A single methionine stands at the center of this site. It lies on a target strand that a strand of the binder pairs with, and several of the binder's side chains converge on it. The target is the DUF4262 domain-containing protein from Sphingomonas deserti, and the binder is a small protein of 74 residues.

Target sequence: MKETFEKDGSGFTVFMGLDAAPSYLVTYGFFATYGLPEIIVFGDKFMLDTLLRLYNEMIDALENLISFRDDQHWPMKCDGHHVVGRFVEASNVTADRFGDAQFCHQLAGISKPIPAYQLFWPDENGRFPWERGCSEVCRSLQPLLSNRLYEVPTRRHSLRSRLEAIIETFRVRGPRR

Starting binder sequence: MVKIQIEKNGEKVAEKEVPIKDNIITVEFEDIPGAKVRISSDDLPKEKDENGWNVIEFEFMGEDYKLLVKKLEK

A model of the two together, with the target as the first chain:
Amino acid sequence: MKETFEKDGSGFTVFMGLDAAPSYLVTYGFFATYGLPEIIVFGDKFMLDTLLRLYNEMIDALENLISFRDDQHWPMKCDGHHVVGRFVEASNVTADRFGDAQFCHQLAGISKPIPAYQLFWPDENGRFPWERGCSEVCRSLQPLLSNRLYEVPTRRHSLRSRLEAIIETFRVRGPRR
Amino acid sequence: MVKIQIEKNGEKVAEKEVPIKDNIITVEFEDIPGAKVRISSDDLPKEKDENGWNVIEFEFMGEDYKLLVKKLEK
């Protein structure tokens, strides 16, 4: 992680949970390097490739100038329904999930709080964990890390050049799935 | 401390020893820069293979992985 941050400016970590524990993908270096929120998306151990796909498609969506906002519908889909994002409440930006991002802030000398943004996928009927009737699996795998309003980074007018750098930095090995 | 062997599509690609911190085992994949797997040591399968390893199977990036985990007793 430290070497990837120093070389590429950012990266991600996949955390695999067993049994009832959720798995997740979380970024590091997004804020320290690009002024963007860190991204987190949850699932189970059978969804690791899906989590990676959603991450890669989000990166592509940033190329089209989609902004980070609470309840933003993103172009990527699960089961024919759009993914929705919400900001993580600051008290939920804990070391057990965001420790790599916290370490990147330490290396960069940043004292600001880490902004974070959670991507949510819906159940097979298009219902999200906060909605009545959402399946138990979908709801239990995706902790609601509470949203907090977070302004889109002021770098919006330079976003294209920053997105190009992000895309080059964040590409995983092999083609997008 | 646990000993980890990583198999990718049936081929051993890494072997390492990693600490258990707060009941969590963290494993990095060399062929996927920035990718880690965190596993609760309390959630390891109870069954062991013929050589005493706990085996965890998963698919990632279209590849079939096995993590073989053995606690190092002191």

The methionine is the target's Met16. In the starting design, the binder's Val37, Ile39 and Phe58 pack against it, and Arg38 pairs with it backbone to backbone. To one side, the binder's Phe60 reaches the target's Val14, Leu48 and Leu52, while Met61 and Gly62 hydrogen-bond to Asp49 through their backbones. Glu59 brings a second negative charge close to that aspartate. Lys36 forms a salt bridge with the target's Asp100.

Every structure and every effect on binding described here is computed from models; none has been tested by experiment. Each round starts from the best design so far, called the parent.

### Round 1: leucine in place of Phe60

Phe60 sits on the binder's fifth strand, where its ring packs on the target's Val14, Leu48 and Leu52. The mutation swaps the ring for a smaller, still greasy side chain.

Taken alone, the leucine variant is predicted to bind the target about as tightly as the parent, which stays unchanged. Leu60 makes only light contact with the target's Leu48, Asp49 and Leu52, and Val14 drops out. Keeping a hydrophobic side chain here probably offsets the lost area.

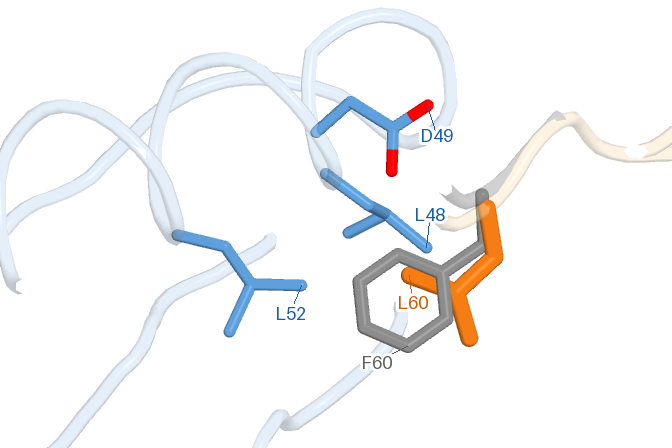
Leucine in place of the binder's Phe60, with the old side chain gray, the new one orange and the target's Leu48, Asp49 and Leu52 blue. Each close-up shows one of several predicted models, with close polar atoms joined by dashes; only those that persist from model to model count as bonds in the text.

### Round 2: isoleucine in place of Gly34, lysine in place of Met61

Two loop positions change together. Gly34 lightly touches the target's Thr4, Phe12, Thr13 and Tyr28. Met61 packs on Leu52 and hydrogen-bonds to Asp49 through its backbone.

This double variant of the binder is predicted to bind the target less tightly than the parent, which is kept. The model places neither new side chain reliably, so the contacts cannot explain the result or say which mutation matters more.

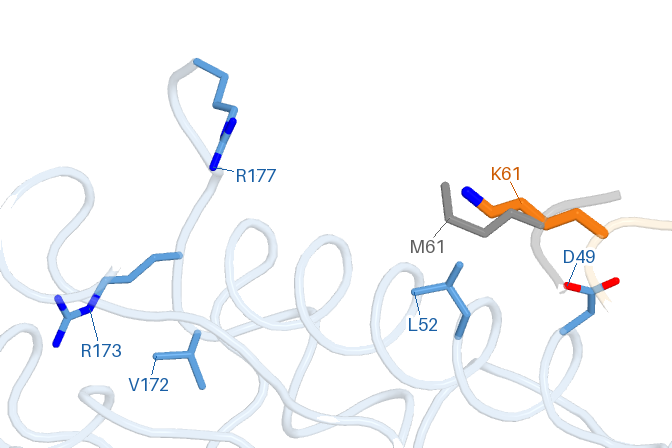
Lysine in place of the binder's Met61, shown with the target's Asp49, Leu52, Val172, Arg173 and Arg177.

### Round 3: isoleucine in place of Lys36

Lys36 is on the binder's fourth strand. It packs on the target's Thr13, pairs with Val14 through the backbone and forms a salt bridge with Asp100. Isoleucine cannot keep that salt bridge.

After this mutation, the binder is expected to bind tighter, and the variant becomes the new parent. Ile36 packs on the target's Met1, Thr13 and Tyr28, and its backbone now pairs with both Phe12 and Val14. The likely reason is that a hydrophobic side chain suits these neighbors better than a charged one.

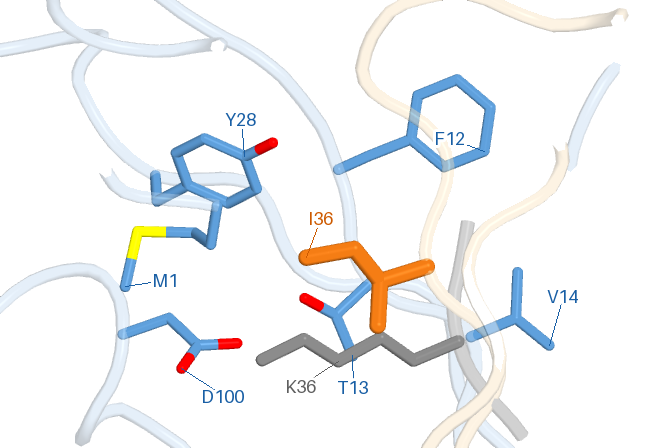
Isoleucine in place of the binder's Lys36, shown with the target's Met1, Phe12, Thr13, Val14, Tyr28 and Asp100.

### Round 4: lysine in place of Glu59, alanine in place of Met61

Glu59, on the fifth strand, holds its negative charge near the target's Asp49. Its neighbor Met61 packs on Leu52 and hydrogen-bonds to Asp49 through its backbone.

The double variant's grip on the target is predicted to be tighter than before, and both mutations are carried forward. Lys59 now packs on Asp49, and Ala61 keeps the backbone hydrogen bond while giving up Leu52. Replacing a repulsive charge with an attractive one probably helps, though the share due to each mutation is not separated.

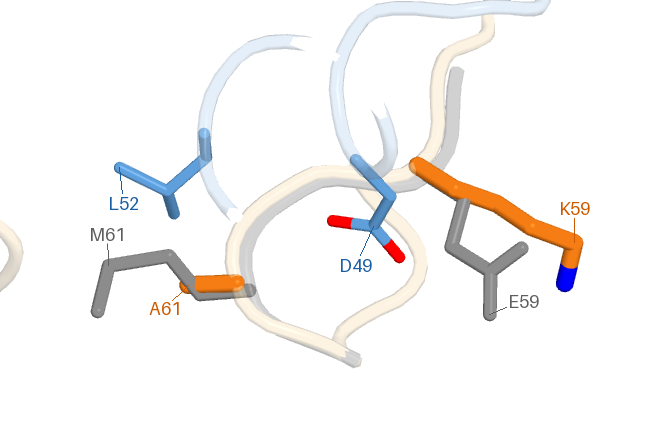
Lysine in place of the binder's Glu59 and alanine in place of Met61, shown with the target's Asp49 and Leu52.

### Round 5: valine in place of Ile39

Ile39 lies on the fourth strand and packs on the target's Met16. Valine is slightly smaller and equally nonpolar.

Taken alone, the valine variant is predicted to bind more tightly than the parent, and it takes over that role. Val39 packs on both Met16 and Leu18 of the target. The binder's Ile56 also gains Met16, while its Asp43 loses Leu18. The smaller side chain may simply fit better beside Met16.

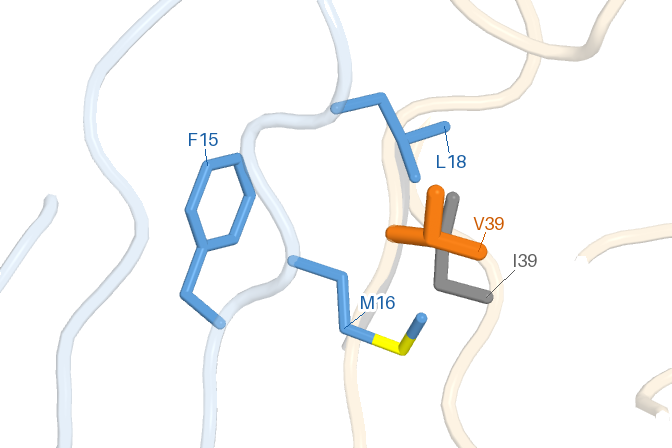
Valine in place of the binder's Ile39, shown with the target's Phe15, Met16 and Leu18.

### Round 6: alanine in place of Phe60

In the current parent, Phe60 packs on the target's Phe12, Val14, Leu48 and Leu52. Alanine removes nearly all of that side chain.

This alanine variant is predicted to bind the target far less tightly than the parent, which stays. Ala60 only grazes Leu48 and Asp49. Elsewhere, the binder's Gly34 loses its backbone hydrogen bonds to Phe12 and Tyr28, and Asp43 loses Ala20. Alanine is probably too small to cover this greasy patch.

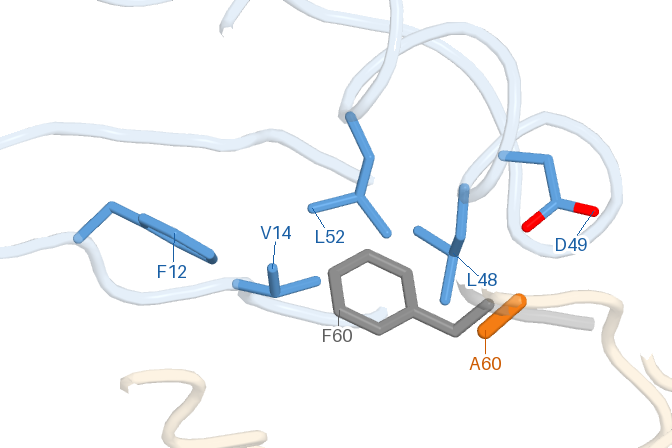
Alanine in place of the binder's Phe60, shown with the target's Phe12, Val14, Leu48, Asp49 and Leu52.

### Round 7: serine in place of Ala61

Ala61 contributes a backbone hydrogen bond to the target's Asp49. Serine adds one small polar group.

After this mutation, the binder is expected to bind as before, so the parent does not change. The same backbone hydrogen bond remains and nothing else is gained, which fits a change this small.

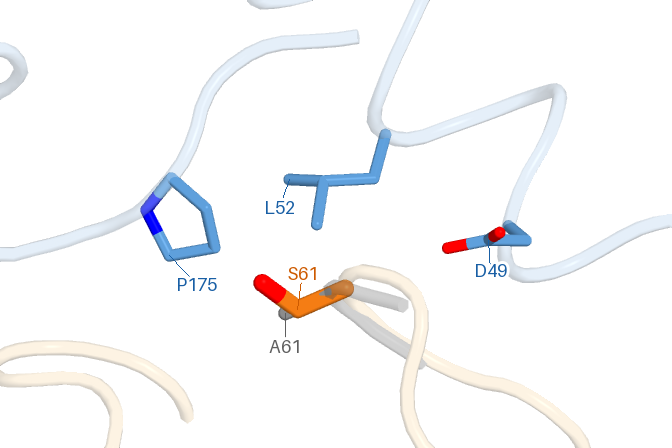
Serine in place of the binder's Ala61, shown with the target's Asp49, Leu52 and Pro175.

### Round 8: glutamate in place of Ile24, tyrosine in place of Ser40

Ile24, on the third strand, and Ser40, on the fourth, each make slight contact with the target's Phe15.

The double variant's grip on the target is predicted to be no tighter or looser than before, and the parent remains. Yet the contacts grow: Glu24 forms a salt bridge with the target's Arg176, Tyr40 packs on Phe15, and the side chain of the binder's Asp43 hydrogen-bonds to the backbone of Leu18 and Asp19. Nothing in these contacts explains why there is no predicted gain.

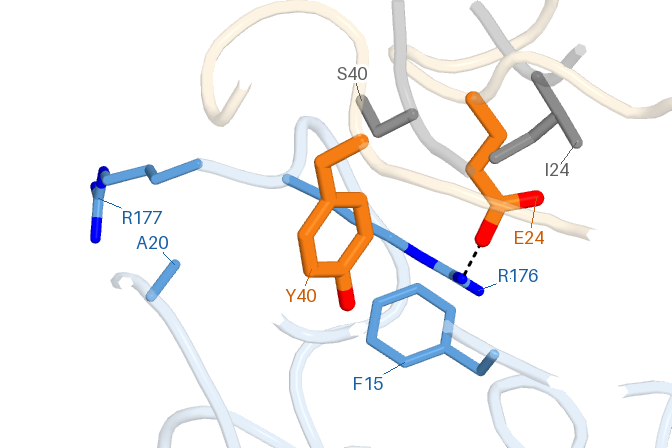
Tyrosine in place of the binder's Ser40 and glutamate in place of Ile24, shown with the target's Phe15, Ala20, Arg176 and Arg177.

### Round 9: arginine in place of Glu28, tyrosine in place of Ala35

Glu28, on the third strand, uses its side chain to hydrogen-bond to the backbone of the target's Met1. Ala35, at the start of the fourth strand, packs on Phe12.

Together, these mutations are predicted to make the binder hold the target far less tightly than the parent, which is retained. Arg28 hydrogen-bonds to Thr4 instead, and Tyr35 packs on Phe12 and Val14, but the binder's Lys59 loses its contact with Asp49. Tyrosine's bulk may disturb the fit; the pair does not show which mutation does the harm.

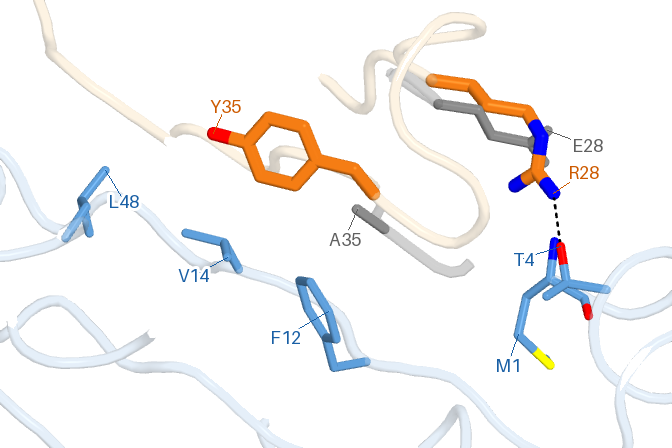
Tyrosine in place of the binder's Ala35 and arginine in place of Glu28, shown with the target's Met1, Thr4, Phe12, Val14 and Leu48.

### Round 10: leucine in place of Ser40, isoleucine in place of Ala61

Ser40 brushes the target's Phe15, and Ala61 holds Asp49 through its backbone. Both mutations add hydrophobic bulk.

This double variant of the binder is predicted to bind the target far less tightly than the parent, which stays in place. Leu40 packs on Phe15, and Ile61 adds Leu52 while keeping its hydrogen bond. However, the binder's Val39 loses Met16 and Lys59 loses Asp49. The added bulk may cost more than it brings, but the two mutations cannot be judged separately.

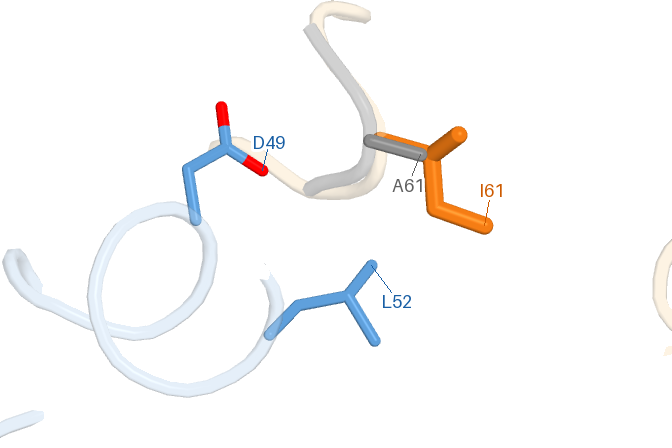
Isoleucine in place of the binder's Ala61, shown with the target's Asp49 and Leu52.

### Round 11: lysine in place of Arg38

Arg38, mid-strand, packs on the target's Thr13, pairs with Val14 and Met16 through the backbone and forms a salt bridge with Asp100. Lysine keeps the positive charge.

After this mutation, the binder is expected to bind tighter, and Lys38 is carried forward. The salt bridge and backbone pairing persist, and Lys38 also packs on Phe15. That added contact may account for the gain.

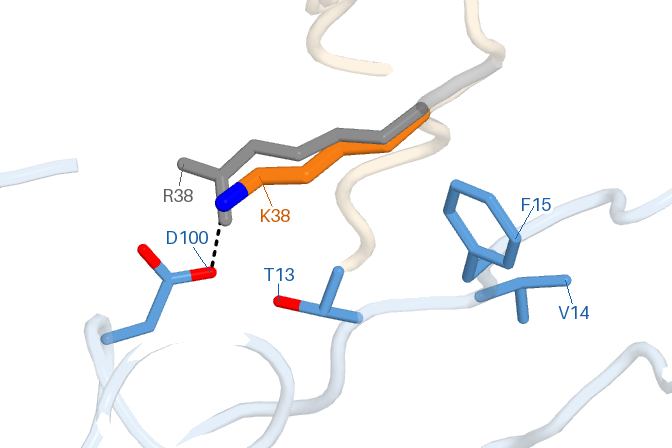
Lysine in place of the binder's Arg38, shown with the target's Thr13, Val14, Phe15 and Asp100.

### Round 12: methionine in place of Gly34

Gly34 has no side chain, and its backbone hydrogen-bonds to the target's Phe12 and Tyr28.

The methionine variant's grip on the target is predicted to be looser than before, so the parent stands. Met34 keeps the bond to Phe12 and packs on Phe170, but loses the one to Tyr28. A large side chain probably disturbs this close backbone contact.

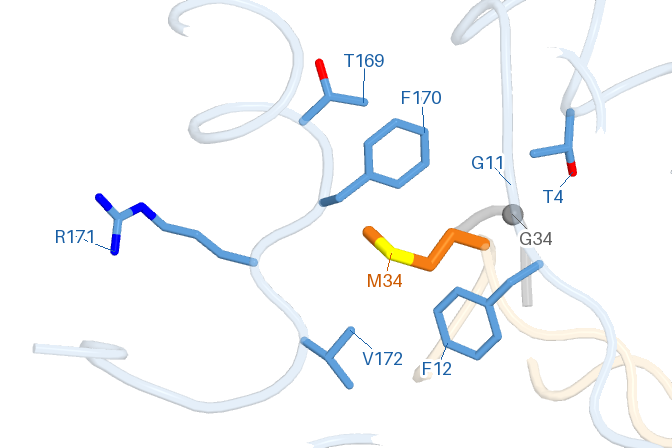
Methionine in place of the binder's Gly34, shown with the target's Thr4, Gly11, Phe12, Thr169, Phe170, Arg171 and Val172.

### Round 13: tyrosine in place of Trp53, leucine in place of Phe60

Trp53 sits in a loop and has no steady contact with the target. Phe60 packs on the target's Phe12, Val14, Leu48 and Leu52.

Taken together, these mutations are predicted to bind the target more tightly than the parent, and both are carried forward. Tyr53 still makes no steady contact. Leu60 keeps Leu48 and Leu52, and the binder's Lys59 gains backbone pairing with Asp49. That pairing may help, but the credit cannot be divided: leucine at 60 made no predicted difference alone, in an earlier parent.

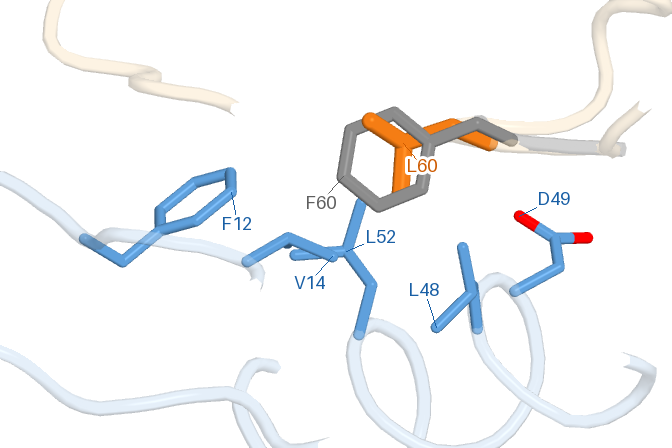
Leucine in place of the binder's Phe60, shown with the target's Phe12, Val14, Leu48, Asp49 and Leu52.

### Round 14: methionine in place of Ile36, aspartate in place of Glu63

Ile36 packs on the target's Met1, Thr13 and Tyr28 and pairs with Phe12 and Val14. Glu63, on the sixth strand, has no steady contact with the target.

This double variant is predicted to bind the target less tightly than the parent, which is kept. Met36 retains the pairing but loses Thr13, and Asp63 still touches nothing steadily. The binder's Val39 also loses Met16, and Lys59 its backbone pairing with Asp49. Methionine may fit less snugly than isoleucine, though the mutations were not separated.

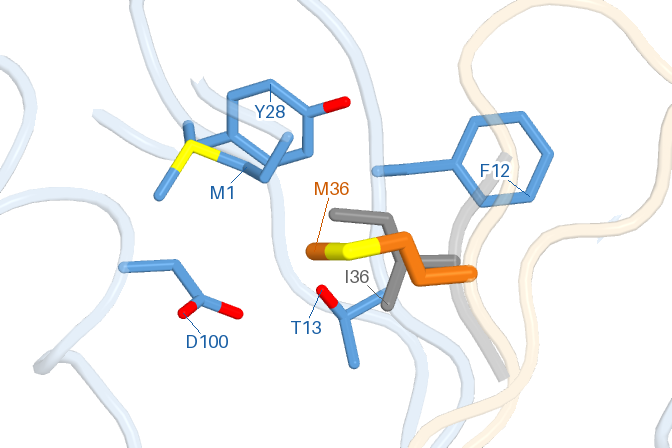
Methionine in place of the binder's Ile36, shown with the target's Met1, Phe12, Thr13, Tyr28 and Asp100.

### Round 15: alanine in place of Val37

Val37, on the fourth strand, packs on the target's Met16. Alanine shortens it.

After this mutation, the binder is expected to bind as before, and the parent is unchanged. Ala37 makes only light contact with Val14 and Met16, and the binder's Ile56 loses Met16. Other side chains still near Met16 may make up for the loss.

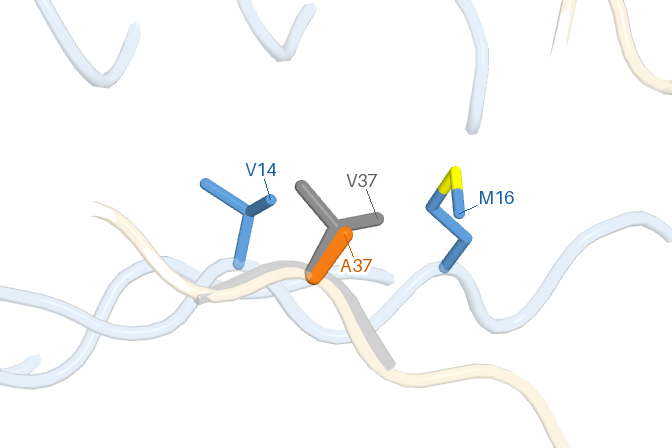
Alanine in place of the binder's Val37, shown with the target's Val14 and Met16.

### Round 16: serine in place of Asp43, glutamate in place of Ala61

Asp43, in a loop, packs on the target's Ala20. Ala61 holds Asp49 through its backbone.

The double variant's grip on the target is predicted to be looser than before, so the parent stays. Ser43 packs on Leu18 instead. Glu61 keeps the backbone hydrogen bond and adds Leu52, while the binder's Val37 loses Met16. A negative charge near Asp49 is probably unwelcome, but the serine may also contribute.

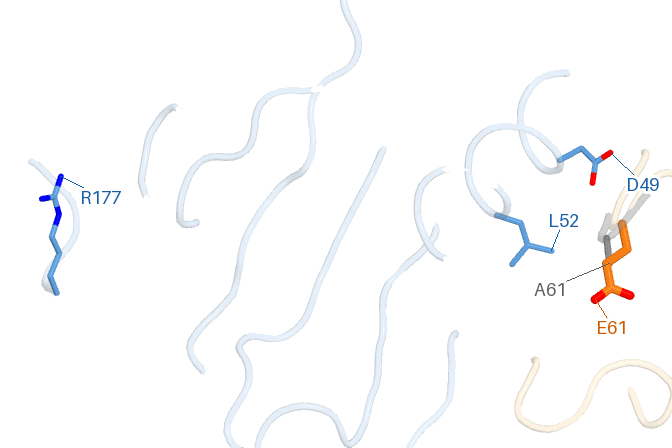
Glutamate in place of the binder's Ala61, shown with the target's Asp49, Leu52 and Arg177.

### The final design

The best design is the parent that emerged from round 13. It is predicted to bind far more tightly than the starting design, and it carries Ile36, Lys38, Val39, Tyr53, Lys59, Leu60 and Ala61.

Final binder sequence: MVKIQIEKNGEKVAEKEVPIKDNIITVEFEDIPGAIVKVSSDDLPKEKDENGYNVIEFKLAGEDYKLLVKKLEK

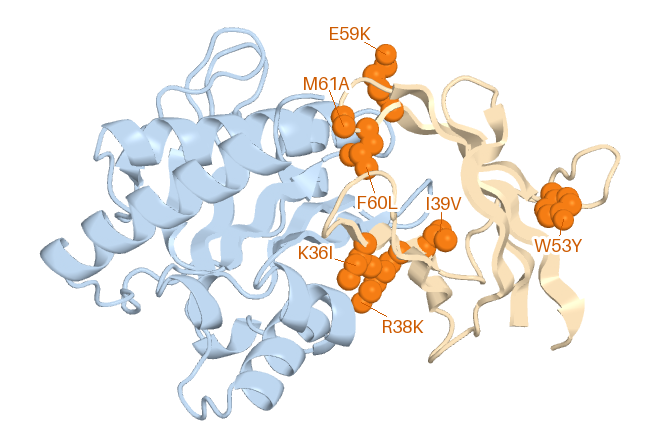
The whole final complex, with the target pale blue, the binder pale orange and the side chains that differ from the start as orange spheres.

### What this target wants from a binder

The predictions favor a binder strand, residues 36 to 39, paired with the target's strand around Met16. Position 36 wants a hydrophobic side chain: isoleucine is favored over lysine, and probably over methionine. Position 38 wants a positive charge facing Asp100, with lysine ahead of arginine. At 39, valine is favored over isoleucine; 37 tolerates either valine or alanine.

Beside the strand, position 60 needs a side chain large enough to cover Leu48 and Leu52. Phenylalanine and leucine both serve, while alanine is predicted to be far too small. Position 59 faces Asp49, where lysine looks better suited than glutamate, although that swap came with another. Position 61 works through its backbone and accepts alanine or serine; isoleucine, lysine and glutamate all appeared in weaker pairs, so caution is sensible there.

Gly34 is best left alone: methionine is predicted to weaken binding, and isoleucine was part of a weaker pair. Changing Glu28 and Ala35 together also looks costly, with the cause unresolved. Finally, added contacts are not a reliable guide, since several variants gained some without any predicted benefit.